Mutations in an antibody Fv against an Amphi-Trp domain-containing protein

A glutamate, the first of three consecutive acidic residues at the end of a strand, marked the site studied on this Amphi-Trp domain-containing protein from Pseudomonadota. Every structure and effect reported here came from a model's prediction and assessment of the interface, and none was measured.

Target: MKSNTRFRHESLQDQKSIVSLLESISSGLAKGKISLEDEKGELIMSPQGLLRFKVSANKDDGQNKLNIRISWQDDPNLSEERNLKISD

Starting Fv: VH: QVQLVQSGAEVKETGESLNISCKVSGNDFDQRILSWVRQMPGNGLEWMGRIFPILSSINYRPSFQGHVTISADKSTSTAYLQWRSLKASDTAMYYCARTVPIDDKKNGVTGRKMIWGQGTMVTVSS VL: EIVMTQSPLTLPVTPGAPASISCRSSQSVVNENGLNRLDWYLQKPGQSPQLLIYLASYRFSGVPDRFSGSGSGTDFTLKISRVEAEDVGVYYCMQQLETIDFGQGTRLEIK

Backbone model:
């Protein structure tokens, strides 16, 4: 049984730094391994299968937000060796 | 496998400047935290500070703030530890150490390991 | 800054005998995920430190199973069930909650 594991990071970054961070995430997605790290913690994530991709954006009186969410489930059959049962 | 190769031993006099280096292999230099650790003769390990290049973030142990400067050059994958004016008490072995995550899939946790350079011996005579 | 206190500072051990090293932190090293940010390193003579135990109790790959770590919060223990000649060196506990702090080191000697 896994407990909830969180990695949270907040910082102010210029556009160039944000681009560098996103390029690192993109590379991790391509390799199937995303390694997140800062001074307080670390987390490795292994994207697999189909990834749900959600984008939302908001412009509200000079406040702008861009949210990108990528989610997936681990394949339990690949992670755990389970017997296949087939019924008529 | 990541390797950290430090510059060679230094023999210096009090008041001189010094810059020692730590070159990191691989193509993810700026994405990991790199620390400098001092070991004075006959003594234990003492963390001096760290740099996280992708965030342009540098933190020092307060006792080293203002005495040393930590920096990095992303284009050469090299971190630096610099003194403007050495003291005799700076005589020590200096290690660079870089974090690498440990993916413990069995336990469902992520650990963190430091990978260490070979050390740079600095001797400061008065 | 978290003060890490090791005991004993020198540990002479007969070959084959068990060994135990204590590490106490001045404040909790538990992170938001409930994990103890406490690692054990061994520095063999003339070498850079090498990882033995991470997150208080997980043995790093390739480390012999005679090494085990336990404890939580502020009190931690490294045990060696049967000391061998190759185990000689200085053992450090290290906290990595936000900053890094090392214990004073425990020098293990064969007597």
């Amino acid at each position: 049984m896994k407990s909830n594991t969180r990695f949270r990071h907040e910082s102010l970054q210029d556009q160039k730094s944000i681009v560098s961070l996103l390029e690192s995430i993109s590379s991790g997605l391509a390799k199937g391994k995303i390694s997140l790290e800062d001074e307080k913690g670390e987390l490795i994530m292994s994207p697999q299968g189909l990834l749900r991709f959600k984008v939302s954006a908001n412009k509200d009186d000079g406040q702008n937000k861009l949210n990108i969410r990528i989610s997936w489930q681990d394949d339990p059959n690949l992670s755990e060796e389970r017997n296949l049962k087939i019924s008529d | 496998q990541v390797q950290l190769v430090q510059s060679g031993a230094e023999v210096k006099e009090t008041g001189e400047s010094l810059n020692i280096s730590c070159k990191v292999s691989g193509n993810d230099f700026d994405q990991r935290i790199l620390s400098w650790v001092r070991q004075m003769p006959g003594n234990g390990l003492e963390w001096m500070g760290r740099i996280f290049p992708i965030l342009s973030s540098i933190n020092y142990r307060p006792s080293f703030q203002g005495h040393v400067t930590i920096s990095a050059d992303k284009s050469t994958s090299t971190a630096y530890l610099q003194w403007r004016s050495l003291k005799a008490s700076d005589t020590a072995m200096y290690y660079c150490a870089r974090t690498v995550p440990i993916d413990d899939k069995k336990n469902g946790v992520t650990g963190r390991k430091m990978i260490w350079g070979q050390g740079t011996m600095v001797t400061v005579s008065s | 800054e978290i003060v890490m206190t090791q005991s004993p500072l020198t540990l002479p051990v007969t070959p084959g005998a068990p060994a135990s090293i204590s590490c106490r932190s001045s404040q909790s090293v538990v992170n938001e995920n409930g994990l103890n940010r406490l690692d054990w390193y061994l520095q063999k003579p003339g070498q850079s430190p090498q990882l033995l135990i991470y997150l208080a109790s997980y043995r790093f790959s390739g480390v012999p199973d005679r090494f085990s770590g336990s404890g939580s919060g502020t009190d931690f223990t490294l045990k060696i069930s049967r000391v061998e000649a190759e185990d000689v060196g200085v053992y450090y506990c290290m906290q990595q909650l936000e900053t890094i702090d090392f214990g004073q080191g425990t020098r293990l000697e064969i007597k």

Residues were numbered sequentially along each chain. H: and L: denote the heavy and light chains, and unprefixed residues belong to the target. Each candidate was made from, and compared with, the best design so far, called the parent.

Candidate 1 combined H:p.Arg50Lys and H:p.Ile54Leu in CDR-H2. The starting Fv had no reliable docking position, so neither original residue had assignable contacts. The calculation disfavored the pair. These conservative changes left the pose unresolved, offering no structural explanation.

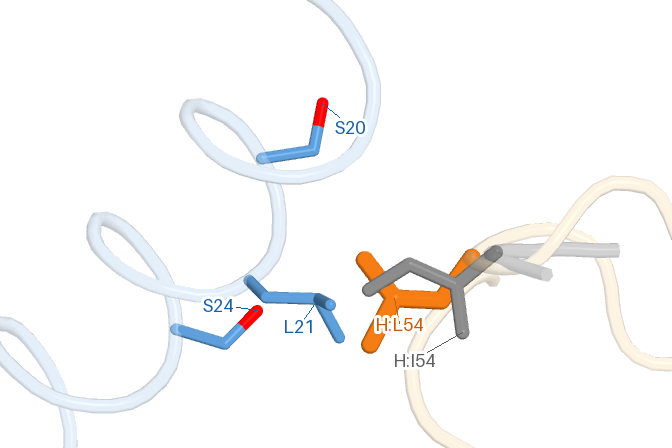
H:p.Ile54Leu near Ser20, Leu21 and Ser24, with the old side chain gray, the new one orange and target residues blue. In every panel, a dashed line is a polar contact in that particular model; the text follows the consensus of the predictions, so the two can differ.

Candidate 2 paired H:p.Ile54Val with L:p.Arg37Lys in CDR-L1, again at positions without established contacts. It was expected to be a weaker binder. Its placement remained uncertain, and neither mutation could be singled out.

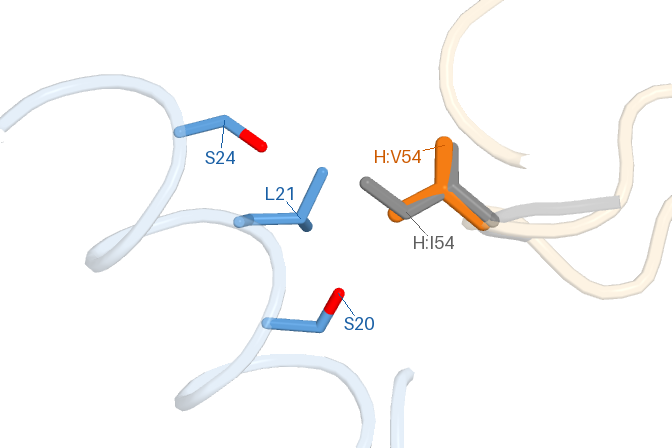
H:p.Ile54Val near Ser20, Leu21 and Ser24.

Candidate 3 introduced H:p.Phe52Asn in CDR-H2 and H:p.Pro101Leu in CDR-H3 into the same unplaced Fv. The calculation favored it, and it became the parent. A defined pose emerged, with H:Leu101 resting against Ser35, Glu42 and Ile44 and H:Asn52 grazing Glu37, Asp38 and Glu39. Leucine plausibly supplied a nonpolar anchor on the strands, although the two effects were not separated.

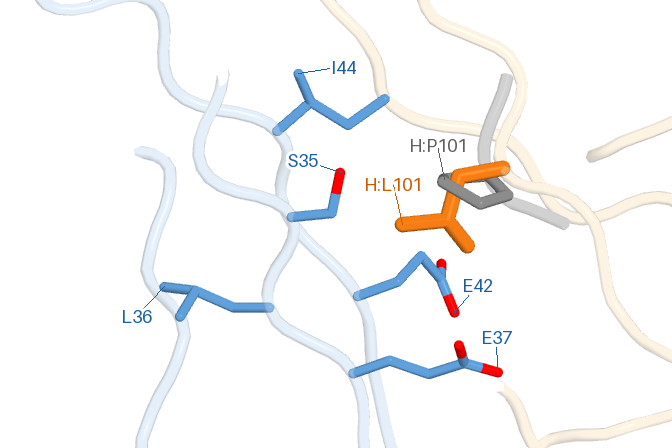
H:p.Pro101Leu with Ser35, Leu36, Glu37, Glu42 and Ile44.

In candidate 4, H:p.Gly111Tyr replaced a CDR-H3 glycine that brushed Glu42, and L:p.Arg37Tyr replaced an arginine salt-bridged to that glutamate. A much weaker binder was expected. The pose became unreliable, perhaps because a charge pair was lost while two bulky rings crowded the area.

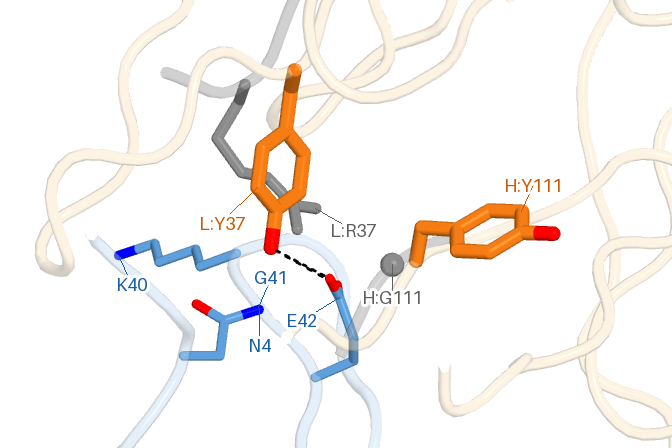
L:p.Arg37Tyr and H:p.Gly111Tyr with Asn4, Lys40, Gly41 and Glu42.

Candidate 5 combined L:p.Arg37Tyr, at the Glu42 salt bridge, with L:p.Glu32Val, where the glutamate lightly touched Arg6 and Arg8. It was disfavored and could not be placed with confidence. Both candidates carrying L:Tyr37 had lost the pose, suggesting a need for positive charge there, though neither isolated the mutation.

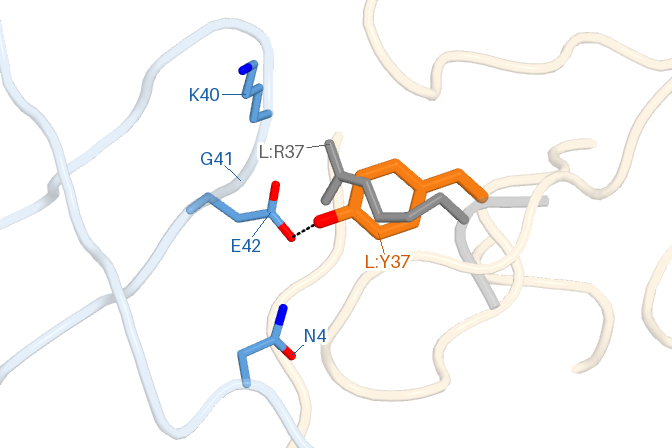
L:p.Arg37Tyr with Asn4, Lys40, Gly41 and Glu42.

Candidate 6 carried H:p.Asn52Phe and H:p.Thr99Arg. The asparagine had skimmed the three acidic residues, and the CDR-H3 threonine had hydrogen-bonded to Glu37. The result was expected to be a weaker binder, and no dependable pose remained. Arginine may have been too long for the threonine's place despite its complementary charge, or the restored phenylalanine may have interfered.

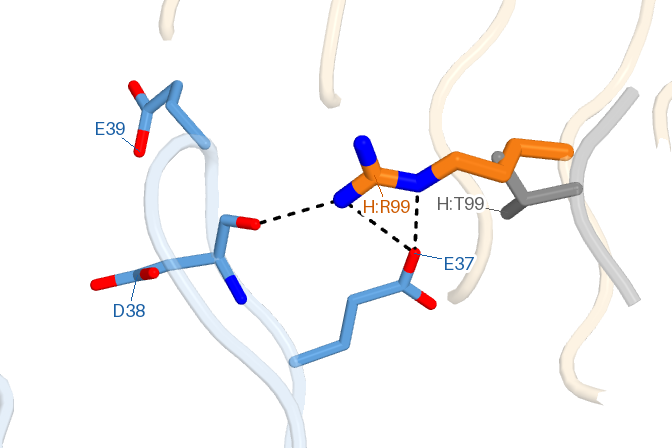
H:p.Thr99Arg with Glu37, Asp38 and Glu39.

Candidate 7 joined H:p.Asn59Asp, at a marginal CDR-H2 contact with Glu39, to H:p.Arg112Leu in CDR-H3. The arginine had packed against and salt-bridged both Glu37 and Glu42, and hydrogen-bonded to the backbone of Asp38 and Gly41. The calculation disfavored the pair, and the pose was lost. Removing a cation and adding an anion probably both suited this acidic surface poorly.

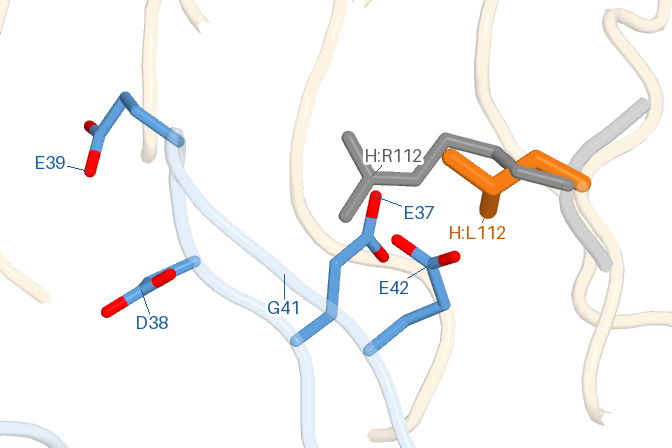
H:p.Arg112Leu with Glu37, Asp38, Glu39, Gly41 and Glu42.

Candidate 8, L:p.Leu35Asn, altered a CDR-L1 residue with no persistent target contact. Predicted binding was essentially unchanged, and the parent was retained. The asparagine likewise found no steady partner.

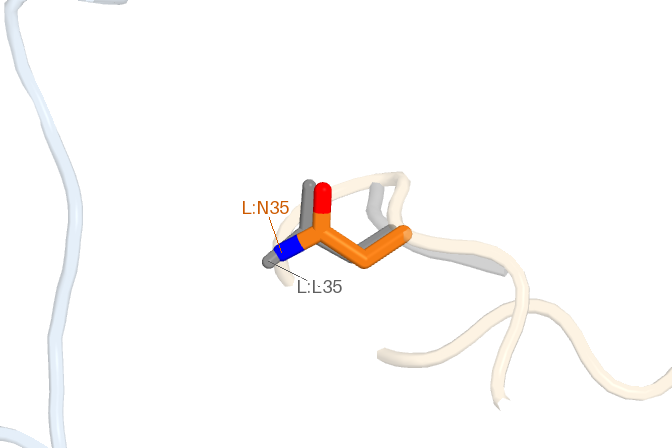
H:Fv light-chain mutation L:p.Leu35Asn, with no target residue close enough to draw.

Candidate 9, H:p.Gly111Ala, added a methyl group where glycine brushed Glu42. It was expected to be a stronger binder and became the parent. Alanine made the same faint contact, while neighboring H:Arg112 gained a hydrogen bond to the Glu39 backbone and lost both its bond to Gly41 and its packing on Glu37. The benefit may have come from restricting the loop's flexibility without much added bulk.

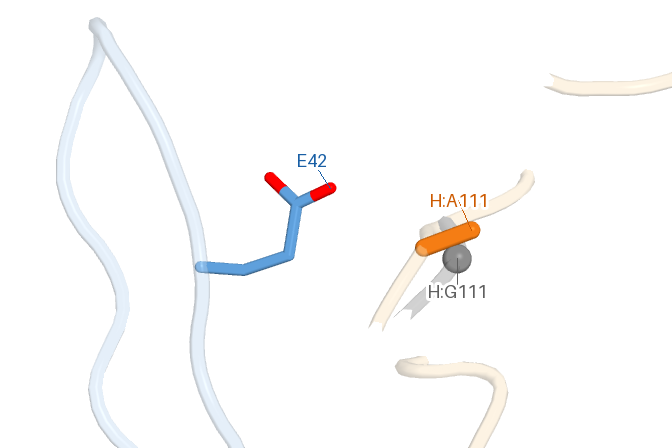
H:p.Gly111Ala with Glu42.

Candidate 10, H:p.Leu101Ile, changed the branching of the side chain lying on Ser35, Glu42 and Ile44. The calculation disfavored it. Isoleucine kept the latter two contacts but lost Ser35, and H:Thr110 stopped packing on Ile44. Shape therefore seemed to matter here, beyond hydrophobicity.

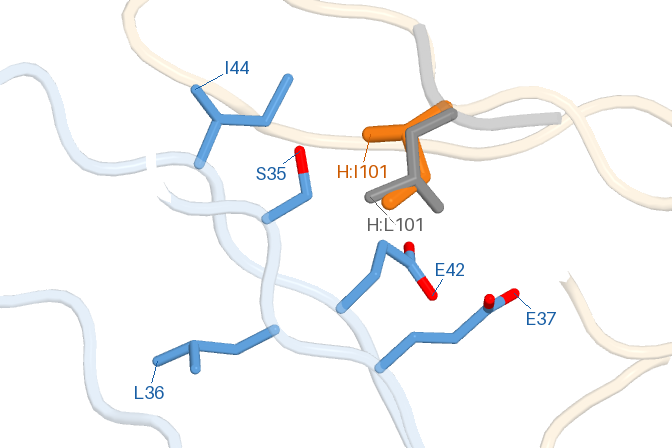
H:p.Leu101Ile with Ser35, Leu36, Glu37, Glu42 and Ile44.

Candidate 11 combined H:p.Leu101Ile with H:p.Thr110Asp. Near the leucine in CDR-H3, the threonine had lain along Glu42, Leu43 and Ile44, hydrogen-bonding to the Ile44 backbone. A weaker binder was expected. The Ser35 contact again disappeared, and aspartate kept the threonine's contacts except Glu42, possibly through charge repulsion. Since isoleucine alone was disfavored, the aspartate's own cost was unclear.

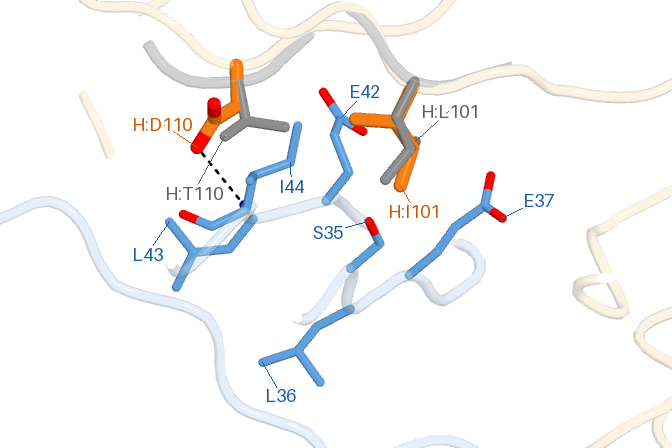
H:p.Leu101Ile and H:p.Thr110Asp with Ser35, Leu36, Glu37, Glu42, Leu43 and Ile44.

Candidate 12, H:p.Asp30Asn, neutralized a CDR-H1 residue that had no stable contact with the target. The calculation was indifferent, and the mutation was not kept. The asparagine also stayed outside the interface.

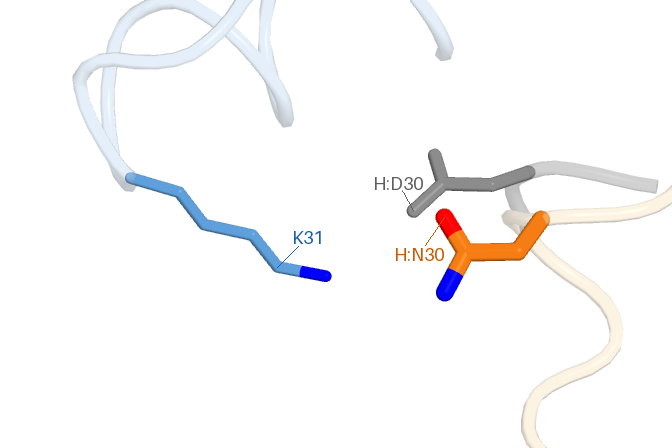
H:p.Asp30Asn with Lys31.

Candidate 13 made H:p.Thr110Ile, at the threonine bound along Glu42 to Ile44, and L:p.Leu97Val, at a CDR-L3 leucine just reaching Glu39 and Lys40. It was strongly disfavored, and no credible pose survived. A larger, nonpolar residue may have fitted poorly against the strand, although the valine could have contributed.

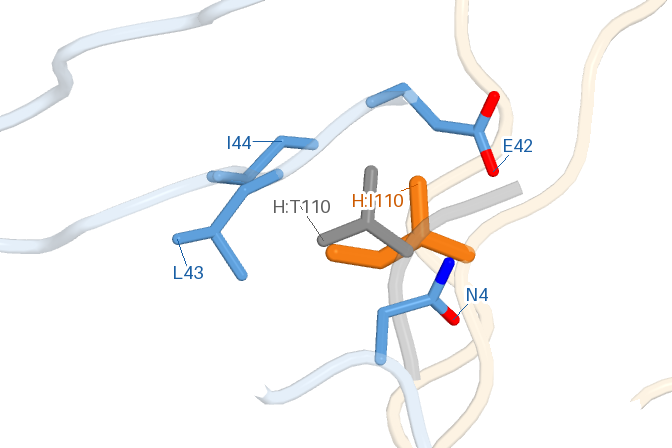
H:p.Thr110Ile with Asn4, Glu42, Leu43 and Ile44.

Candidate 14 coupled H:p.Thr99Arg, at the hydrogen bond to Glu37, with H:p.Lys105Pro, at a CDR-H3 position lacking steady contacts. It was expected to be a far weaker binder. As before with H:Arg99, the pose became uncertain, consistent with crowding near Glu37, but proline might also have distorted the loop.

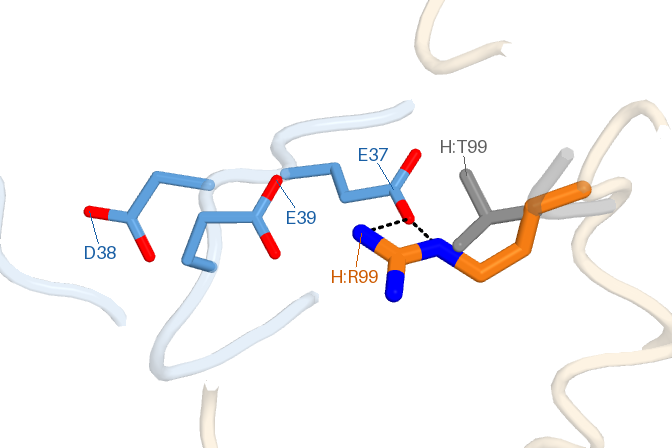
H:p.Thr99Arg with Glu37, Asp38 and Glu39.

Candidate 15 comprised H:p.Ile102Leu and L:p.Leu97Phe, whose original residues made glancing contacts with Ile44 and with Glu39 and Lys40, respectively. The calculation disfavored it. H:Leu102 still grazed Ile44, whereas L:Phe97 had no lasting contact. L:Glu98 gained a main-chain hydrogen bond with Glu39, and H:Arg112 reverted to its earlier contacts with Glu37 and Gly41, releasing the Glu39 backbone. These mixed shifts did not clearly explain the result.

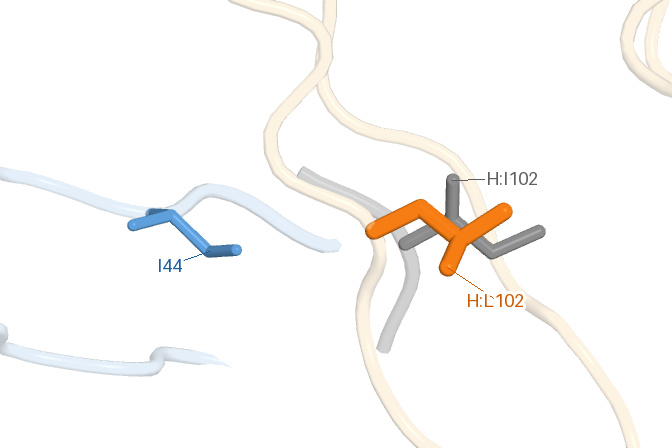
H:p.Ile102Leu with Ile44.

Candidate 16 introduced H:p.Asn52Leu and H:p.Leu55Tyr in CDR-H2. In this parent the asparagine had no steady contact, and the leucine lay against the helical Leu21. A stronger binder was expected, and the candidate became the parent. H:Leu52 packed on Asp38, while H:Tyr55 spanned His9, Leu21 and Asp38 and hydrogen-bonded through its backbone to Gln13. H:Gln31 gained packing and a hydrogen bond with Ser24, although H:Ile33 left Asp38. Broader coverage between helix and strand probably helped, but neither mutation was tested alone.

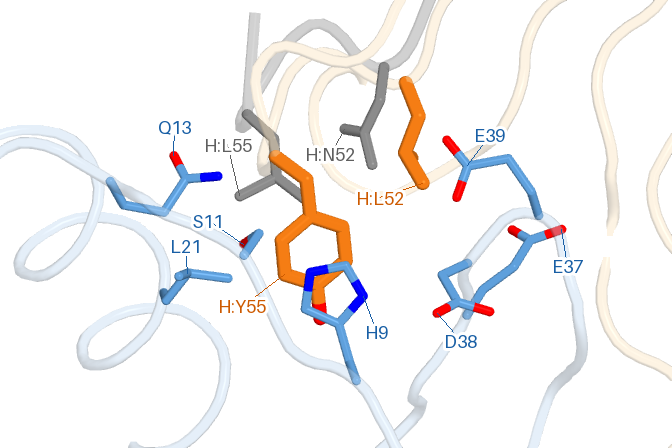
H:p.Leu55Tyr and H:p.Asn52Leu with His9, Ser11, Gln13, Leu21, Glu37, Asp38 and Glu39.

Candidate 17, H:p.Asn107Arg, placed a positive charge at a CDR-H3 position without regular contacts. Expected binding stayed about the same, and the parent stood. The arginine only brushed Met1, apparently too peripheral a contact to matter.

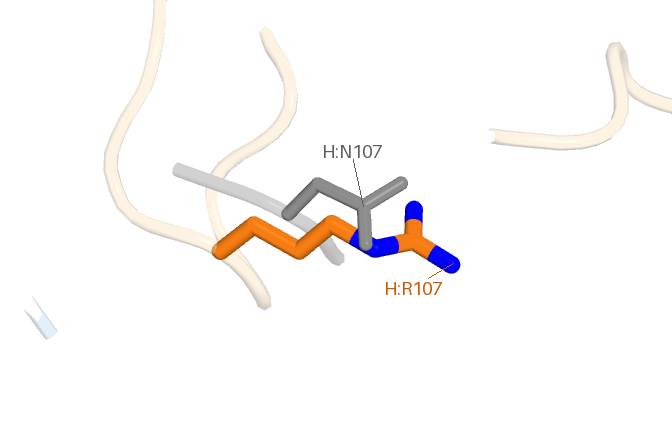
H:p.Asn107Arg, with no target residue close enough to draw.

The best design overall was candidate 16, which differed from the start by H:p.Phe52Leu, H:p.Leu55Tyr, H:p.Pro101Leu and H:p.Gly111Ala. It was expected to be a far stronger binder than the starting Fv, with moderate confidence in its modelled interface.

Final Fv: VH: QVQLVQSGAEVKETGESLNISCKVSGNDFDQRILSWVRQMPGNGLEWMGRILPIYSSINYRPSFQGHVTISADKSTSTAYLQWRSLKASDTAMYYCARTVLIDDKKNGVTARKMIWGQGTMVTVSS VL: EIVMTQSPLTLPVTPGAPASISCRSSQSVVNENGLNRLDWYLQKPGQSPQLLIYLASYRFSGVPDRFSGSGSGTDFTLKISRVEAEDVGVYYCMQQLETIDFGQGTRLEIK

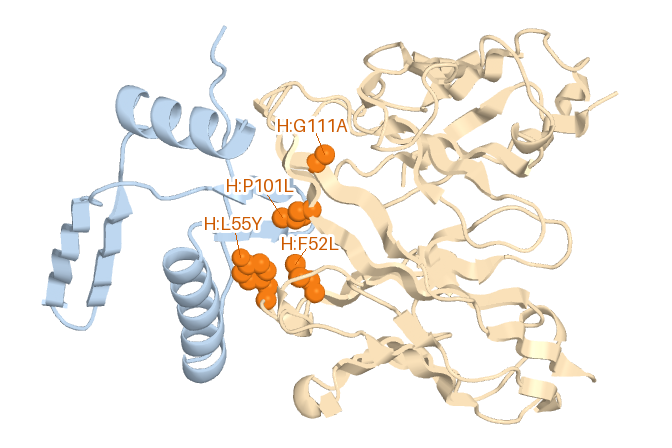
The final complex, with the target pale blue, the binder pale orange and side chains differing from the start as orange spheres.

The predictions favored a binder that met the acidic strands with well-placed positive charge: H:Arg112 bridging Glu37 and Glu42, H:Arg32 at Glu37 and L:Arg37 at Glu42. Small hydroxyl-bearing residues complemented these, with H:Thr99 bonded to Glu37, H:Ser57 to Glu39 and H:Thr110 to the Ile44 backbone. Packing was best served by leucine at H:101 over Ser35 and Ile44, alanine at H:111, and the H:Leu52 and H:Tyr55 pair covering Asp38 and reaching His9 and Leu21.

The calculation disfavored isoleucine at H:101. It also disfavored combinations that replaced H:Arg112, L:Arg37 or H:Thr110, or put large residues at H:99 or H:111, although those effects were not isolated. Single changes at the peripheral positions H:30, H:107 and L:35 offered no predicted gain.